Nanobody substitutions against ZapA

A lone methionine sits among leucines, valines and charged side chains at a largely helical site on ZapA, a cell division protein from Alphaproteobacteria. The binder is a nanobody, numbered sequentially like the target. All structures and binding outcomes here are computed, not measured.

Target sequence: MAKVSVTINKRKYEIACDDGQEAHLVRLSQYVDRRVDELVAAVGQVGDARLLVMASLLVADELSEVYTELDGLRDDQRGRTPPPAASDLDRLAQRIEKIAERLETS

Starting nanobody: QVQLVESGGGLVQAGDSLRLSCAASGRTSSILIMGWFRQAPGKERERVASILVRLGITDYADSVKGRFTISRDNAKRTLYLQMNTLKPEDTAVYYCAAWVRSGRIYWGQGTQVTVSS

In silico complex, binder last:
């Protein structure tokens, strides 16, 4: 059992996690914190609860778009040719790497 | 890339209404948040109104609540600002802004609104 401290809108939150998940949770928290920074710039400091609800909805909406895109890739493969498994994995890996890169470079 | 073009500004009398438009083009599917900002001469740029594009959640600066309404037309990719009961204090250049998924902010060139007493 480990603990990690994450910061969102300048407030610290201590989160218990499994050993080895600390770096991952920090990356996720930084992604969320960037969404909150954008929200604060757009709507102001409207309270942490409201900001976190808005950020959660933005992230959930982004996830919904990713699932839609994923379904389109699966349907395209089923409807046209047998899937080239290596290229599918490459596309997924590139998307994951871009997400991780954005989490680390900001 | 996202391009934003404002229109609808002009000279009006106190108490009048005016509707601003912001046409978005380019990779508009990446836009998460849009808003209107304004800057009067010699003052800092200030937020007027904002909208979370896909969810429709809006927010307004206190100085414009009840008088201004932000809205958008998804099909036309156009953001609107309906400005009612205009005051001389509303005189400014109004800018459209868009926050995209990559973290970039795009700005329009602005449209002048002048409210005479």
């Amino acid at each position: 059992m480990a603990k990690v401290s994450v910061t969102i809108n300048k407030r610290k939150y201590e989160i218990a996690c499994d050993d080895g998940q600390e770096a991952h949770l920090v990356r996720l928290s930084q992604y969320v914190d960037r969404r909150v920074d954008e929200l604060v710039a757009a709507v102001g400091q409207v309270g942490d609860a409201r900001l976190l609800v808005m950020a959660s909805l933005l992230v959930a909406d982004e996830l919904s778009e990713v699932y839609t895109e994923l379904d389109g890739l699966r349907d395209d493969q089923r409807g046209r040719t047998p899937p080239p498994a290596a290229s599918d994995l490459d596309r997924l890996a590139q998307r994951i790497e871009k997400i991780a890169e954005r989490l680390e470079t900001s | 890339q996202v391009q934003l073009v404002e229109s609808g500004g002009g000279l009006v009398q106190a108490g009048d209404s005016l509707r601003l438009s912001c046409a978005a083009s380019g990779r508009t599917s990446s836009i998460l948040i849009m808003g209107w900002f304004r800057q009067a001469p010699g003052k800092e740029r200030e937020r007027v109104a904002s909208i979370l594009v896909r969810l429709g959640i809006t927010d307004y600066a206190d100085s414009v609540k009840g008088r201004f309404t932000i809205s958008r037309d998804n099909a036309k990719r156009t953001l609107y600002l309906q400005m009612n009961t205009l005051k001389p204090e509303d005189t400014a250049v109004y800018y459209c802004a868009a926050w995209v998924r990559s973290g970039r902010i795009y700005w329009g060139q602005g449209t002048q609104v002048t409210v005479s007493s």

Each round alters the parent sequence, meaning the best design so far. Substitutions are always in the binder.

We begin with D59V in CDR2. The starting design has no reliable pose, so Asp59 has no assignable partners. The valine form is predicted to perform far better than the parent sequence and replaces it. Val59 rests against target Val43, probably suiting a nonpolar spot where a carboxylate would be costly to bury.

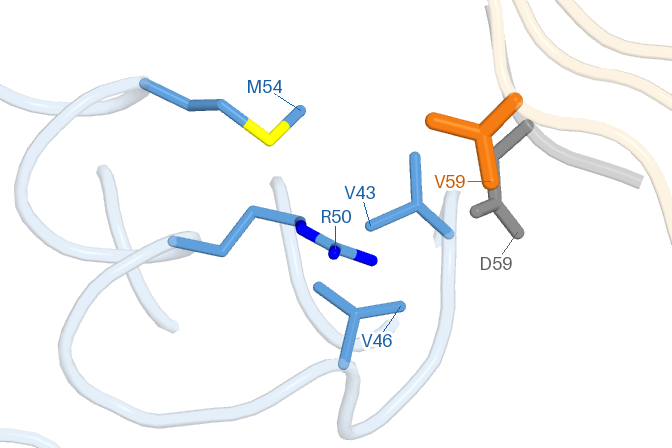
D59V near target Val43, Val46, Arg50 and Met54, with the old side chain gray, the new one orange and target residues blue. Each close-up shows one of several predicted models, with close polar atoms joined by dashes; the text follows the consensus of the predictions, so the two can differ.

L55K changes a CDR2 leucine lying against target Leu57 and Asp61. Modeling suggests that it greatly loosens binding. No dependable pose remains; presumably the nearby aspartate cannot compensate for placing a charge against Leu57.

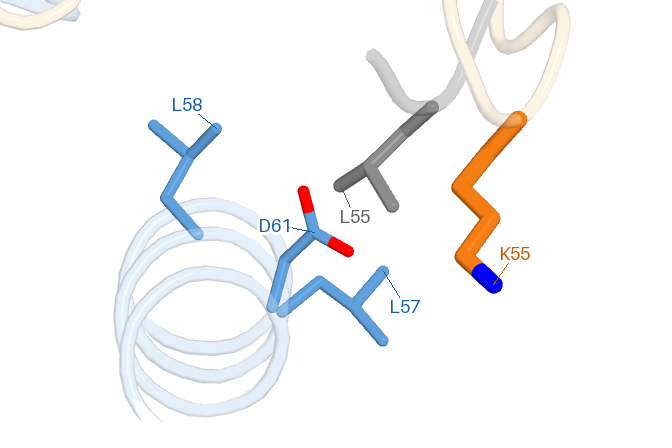
L55K with target Leu57, Leu58 and Asp61.

L52I reshapes the CDR2 side chain that meets target Leu39, Met54 and Leu58. The interaction is expected to be essentially unaffected, so leucine stays. Isoleucine keeps the same partners, and although binder Arg101 slips off target Glu62, this hydrophobic patch seems to accept either branching pattern.

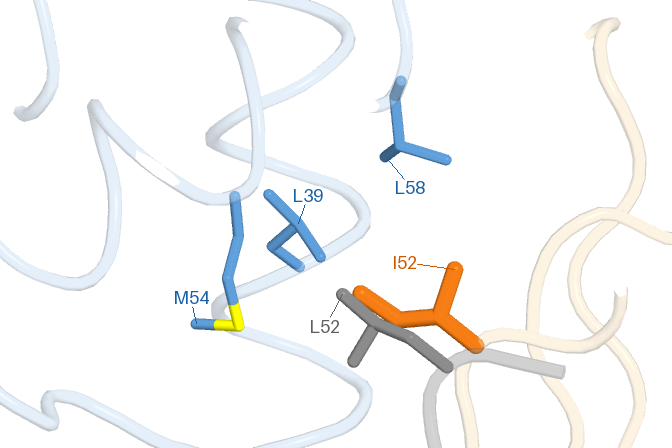
L52I with target Leu39, Met54 and Leu58.

R54S removes a CDR2 arginine that lies along target Asp61 and forms salt bridges with it and Glu65. This binder is predicted to stick less well than the parent sequence. Serine hydrogen-bonds to Asp61, but apparently cannot replace the arginine's charge and reach.

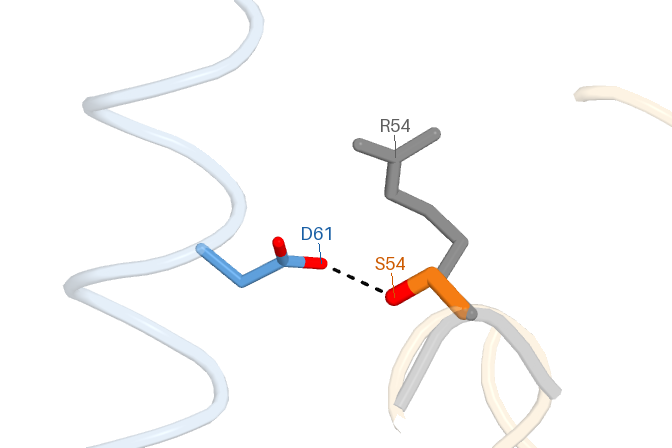
R54S with target Asp61, the old binder superimposed on the new pose.

In CDR3, G103R adds a side chain where glycine only grazes target Glu38. Predicted performance is on a par with the parent sequence, which stands. Arg103 pairs with target Asp37 but approaches the like charge of Arg34, and binder Arg101 loses its bridge to Glu65. These effects may cancel.

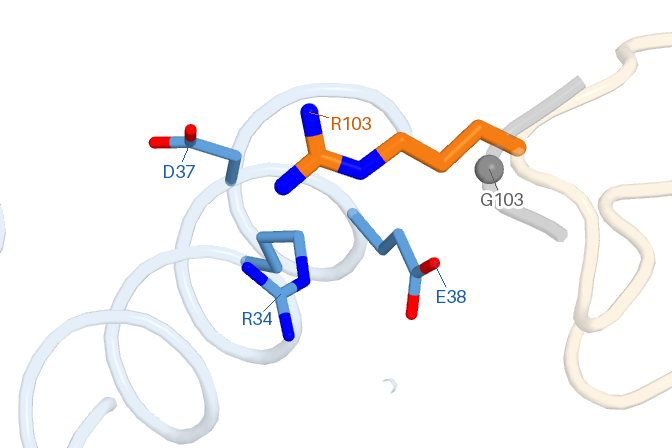
G103R with target Arg34, Asp37 and Glu38.

R54I puts a hydrophobe in place of the arginine bridging target Asp61 and Glu65. The calculation suggests looser binding, and no convincing pose emerges. Together with the serine result, this implies that the acidic pair wants a long, positive partner.

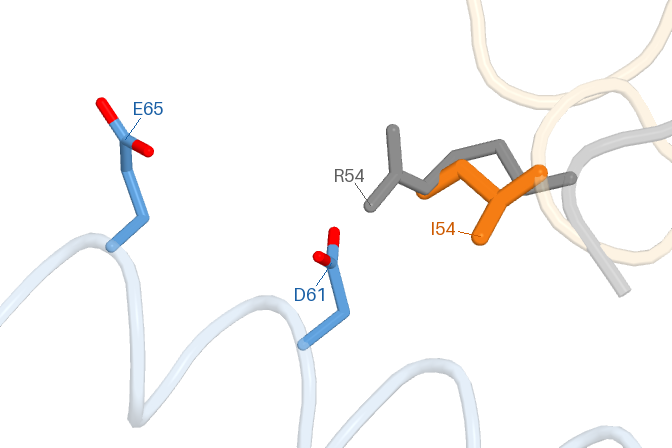
R54I with target Asp61 and Glu65.

G103K returns to the glycine at the edge of target Glu38. The interaction should be about as favorable as before, and lysine is not adopted. It merely brushes target Asp37 and Glu38, while binder Arg101 gives up its Glu62 packing and Glu65 bridge and settles against the like-charged target Arg35. Positive charge alone seems to buy little at 103.

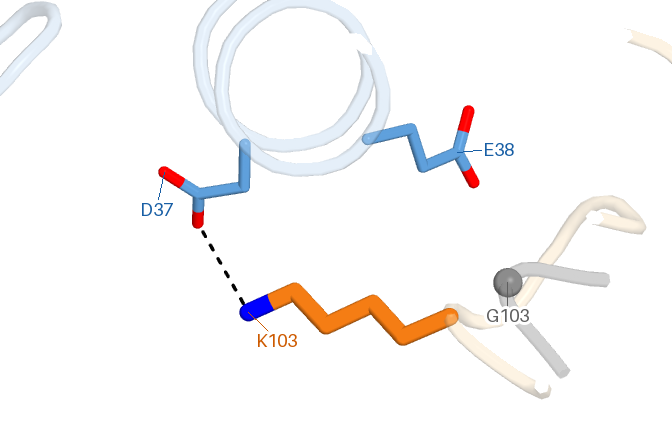
G103K with target Asp37 and Glu38.

L32M alters a CDR1 leucine in marginal contact with target Arg35 and Glu38. The variant is predicted to hold on about as well as the parent sequence, so nothing is carried forward. Methionine only skims Glu38, and binder Arg101 loses its packing and salt bridge with Glu62. Another nonpolar side chain probably offers these charged neighbors nothing new.

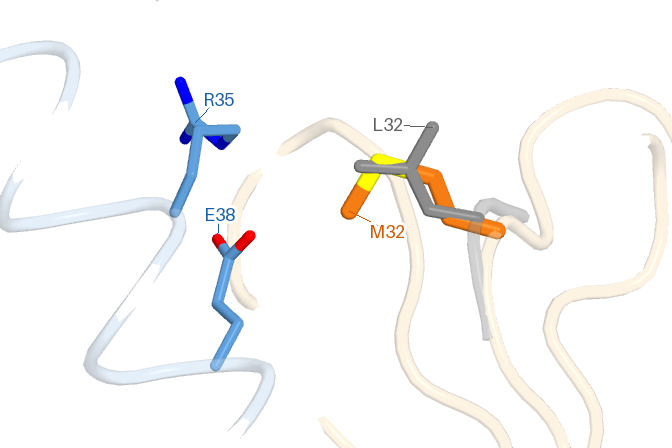
L32M with target Arg35 and Glu38.

V59S makes the residue resting on target Val43 smaller and polar. In the model it performs worse than the parent sequence. Serine still touches Val43 and hydrogen-bonds to its backbone, but the binder's framework Arg47 loses backbone hydrogen bonds to target Val40 and Ala41, and Arg101 comes off Glu62. Valine's nonpolar bulk may seat this edge better.

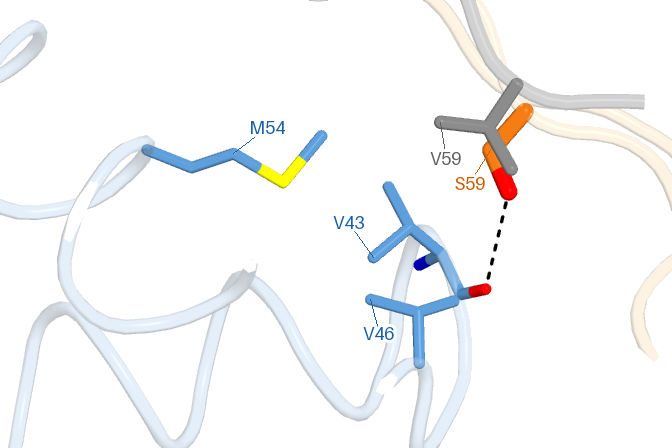
V59S with target Val43, Val46 and Met54.

L32H offers an imidazole where leucine scarcely reaches target Arg35 and Glu38. The modeled complex points to tighter binding, and this becomes the parent sequence. His32 hydrogen-bonds to Glu38, which neither leucine nor methionine can do with its side chain. That likely outweighs losing binder Ile33's contact with Ala42 and Arg101's salt bridge to Glu62.

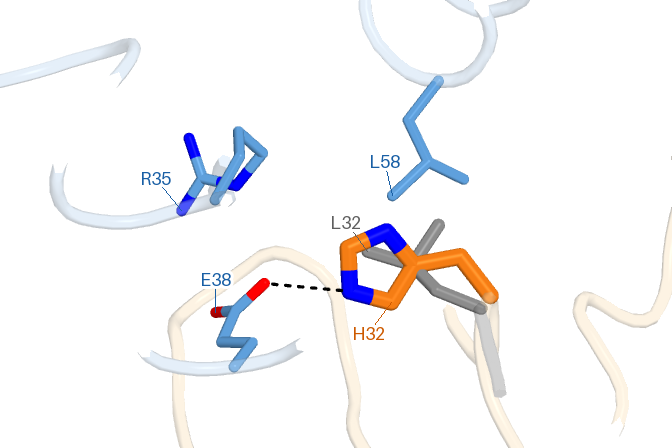
L32H with target Arg35, Glu38 and Leu58.

R101E reverses the charge of a CDR3 arginine that lies against target Glu62, bridges to Glu65 and sits close to the target's Arg102. The interaction is predicted to be disfavored. Glu101 does pair with that target arginine, but gives up both glutamates, which probably now repel it.

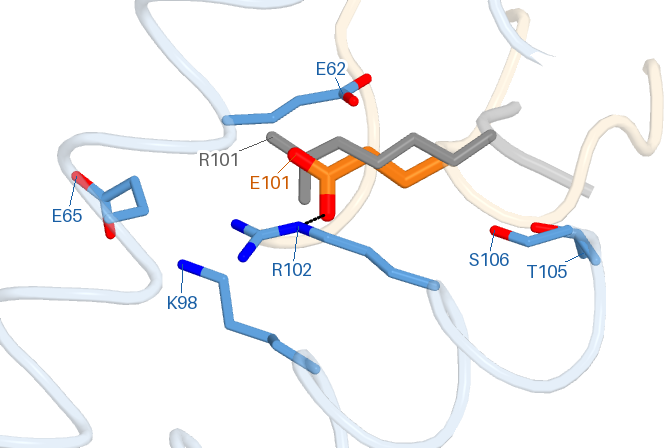
R101E with target Glu62, Glu65 and Arg102.

S102W enlarges the binder's CDR3 serine that touches target Thr105. This binder is expected to stick about as well as the parent sequence, and serine remains. The tryptophan lies against target Tyr31 and hydrogen-bonds to Glu62, seemingly exchanging contacts without net gain.

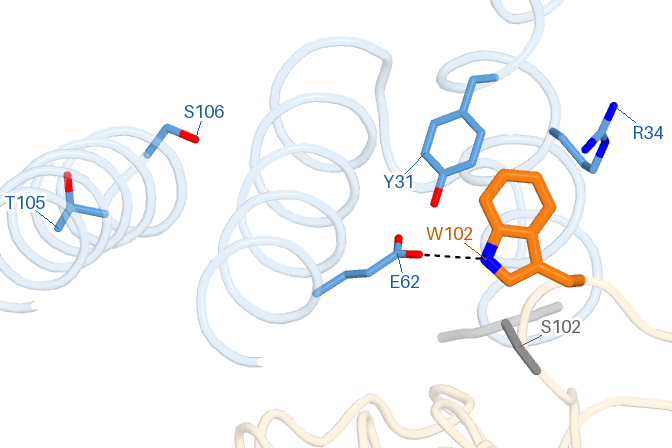
S102W with target Tyr31, Glu62 and Thr105.

S50H replaces a CDR2 serine that sits against target Ala42 and hydrogen-bonds to its backbone. The histidine form is computed to perform worse than the parent sequence. It keeps both interactions, and binder Arg47 gains similar ones with Ala42, so the contacts do not explain the decline.

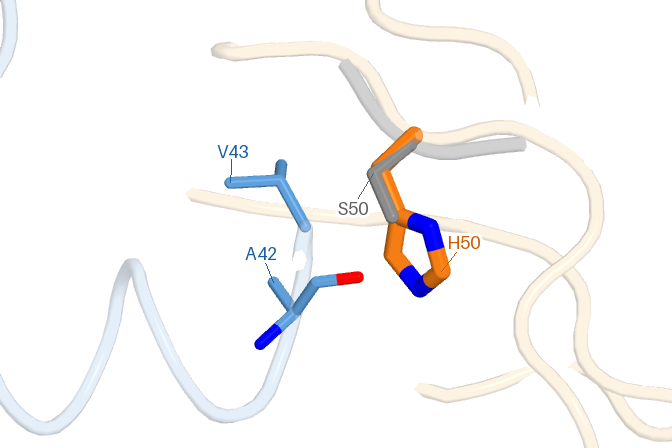
S50H with target Ala42 and Val43.

R101L takes the charge off the residue engaging target Glu62 and Glu65. Modeling indicates that this weakens binding. Leucine makes only glancing contact with target Arg35, and escaping the repulsion from target Arg102 apparently does not repay leaving the acids.

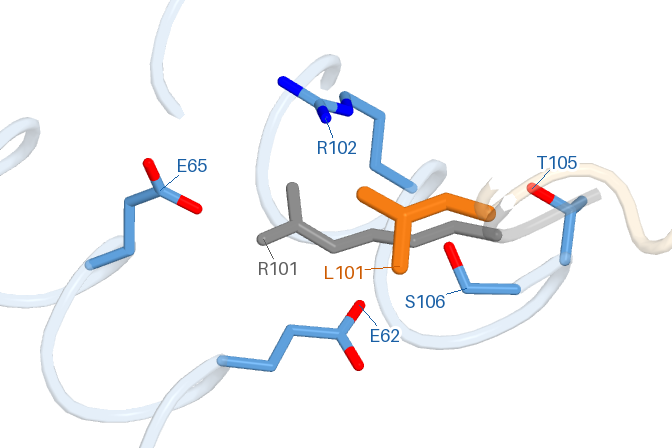
R101L with target Glu62, Glu65 and Arg102.

R101T puts a short polar residue in place of the same partner of target Glu62 and Glu65. The predicted interaction is less favorable than the parent sequence's. Threonine, too, just grazes target Arg35. Acidic, nonpolar and polar replacements all fall short, suggesting that length and positive charge matter here.

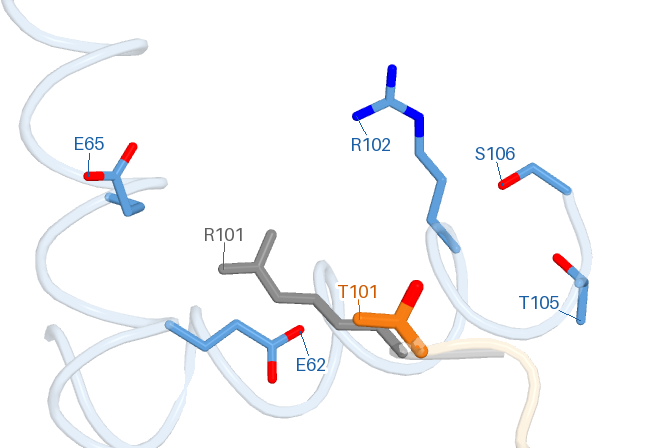
R101T with target Glu62, Glu65 and Arg102.

G103Y installs an aromatic ring at the glycine that hardly meets target Glu38. This binder is predicted to stick better than the parent sequence and takes its place. Tyr103 lies across target Arg34, Asp37 and Glu38 and hydrogen-bonds to Asp37. Elsewhere, binder Ile33 gains contact with Leu58, and Arg101 a salt bridge to Asp61. A neutral ring can plausibly cover this mixed-charge surface without the repulsion a cation risks, although arginine and lysine were tried before His32 was present.

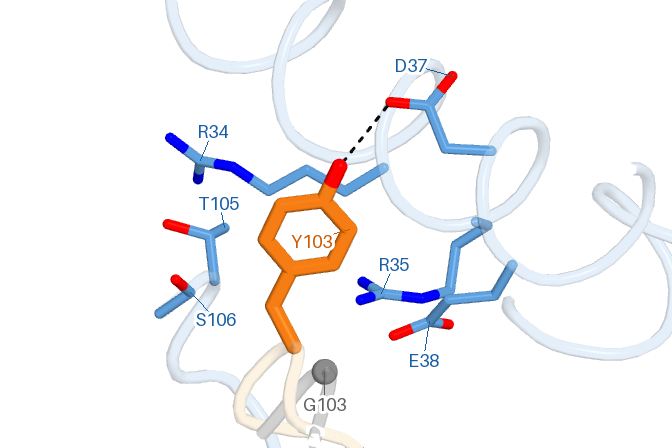
G103Y with target Arg34, Asp37 and Glu38.

The best design overall is D59V+L32H+G103Y. It is predicted to bind far better than the start, with moderate confidence in the modeled interface.

Final nanobody: QVQLVESGGGLVQAGDSLRLSCAASGRTSSIHIMGWFRQAPGKERERVASILVRLGITVYADSVKGRFTISRDNAKRTLYLQMNTLKPEDTAVYYCAAWVRSYRIYWGQGTQVTVSS

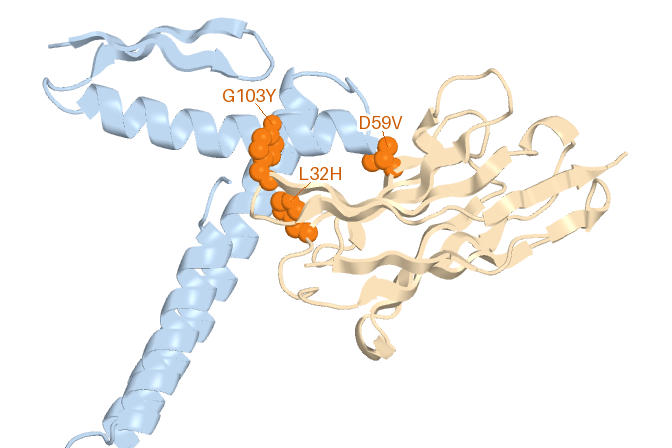
The final complex, with the target pale blue, the binder pale orange and side chains that differ from the start as orange spheres.

What the predictions favor against ZapA is nonpolar contact in the middle of the site and matched polar groups around it. The binder's Val59 covers target Val43, leucine or isoleucine at 52 meets Leu39, Met54 and Leu58, and Leu55 covers Leu57. Binder Ile33, Arg47 and Trp99 add packing, though none was varied. The target's acidic stretch of Asp61, Glu62 and Glu65 favors arginines at binder positions 54 and 101. Around target Arg34, Asp37 and Glu38, hydrogen-bonding rings do best, histidine at binder position 32 and tyrosine at 103.

The predictions argue against aspartate or serine at binder position 59, lysine at 55, giving up either arginine, and enlarging Ser50 to histidine beside target Ala42. Positive charge at binder position 103 and tryptophan at 102 bring no clear computed benefit.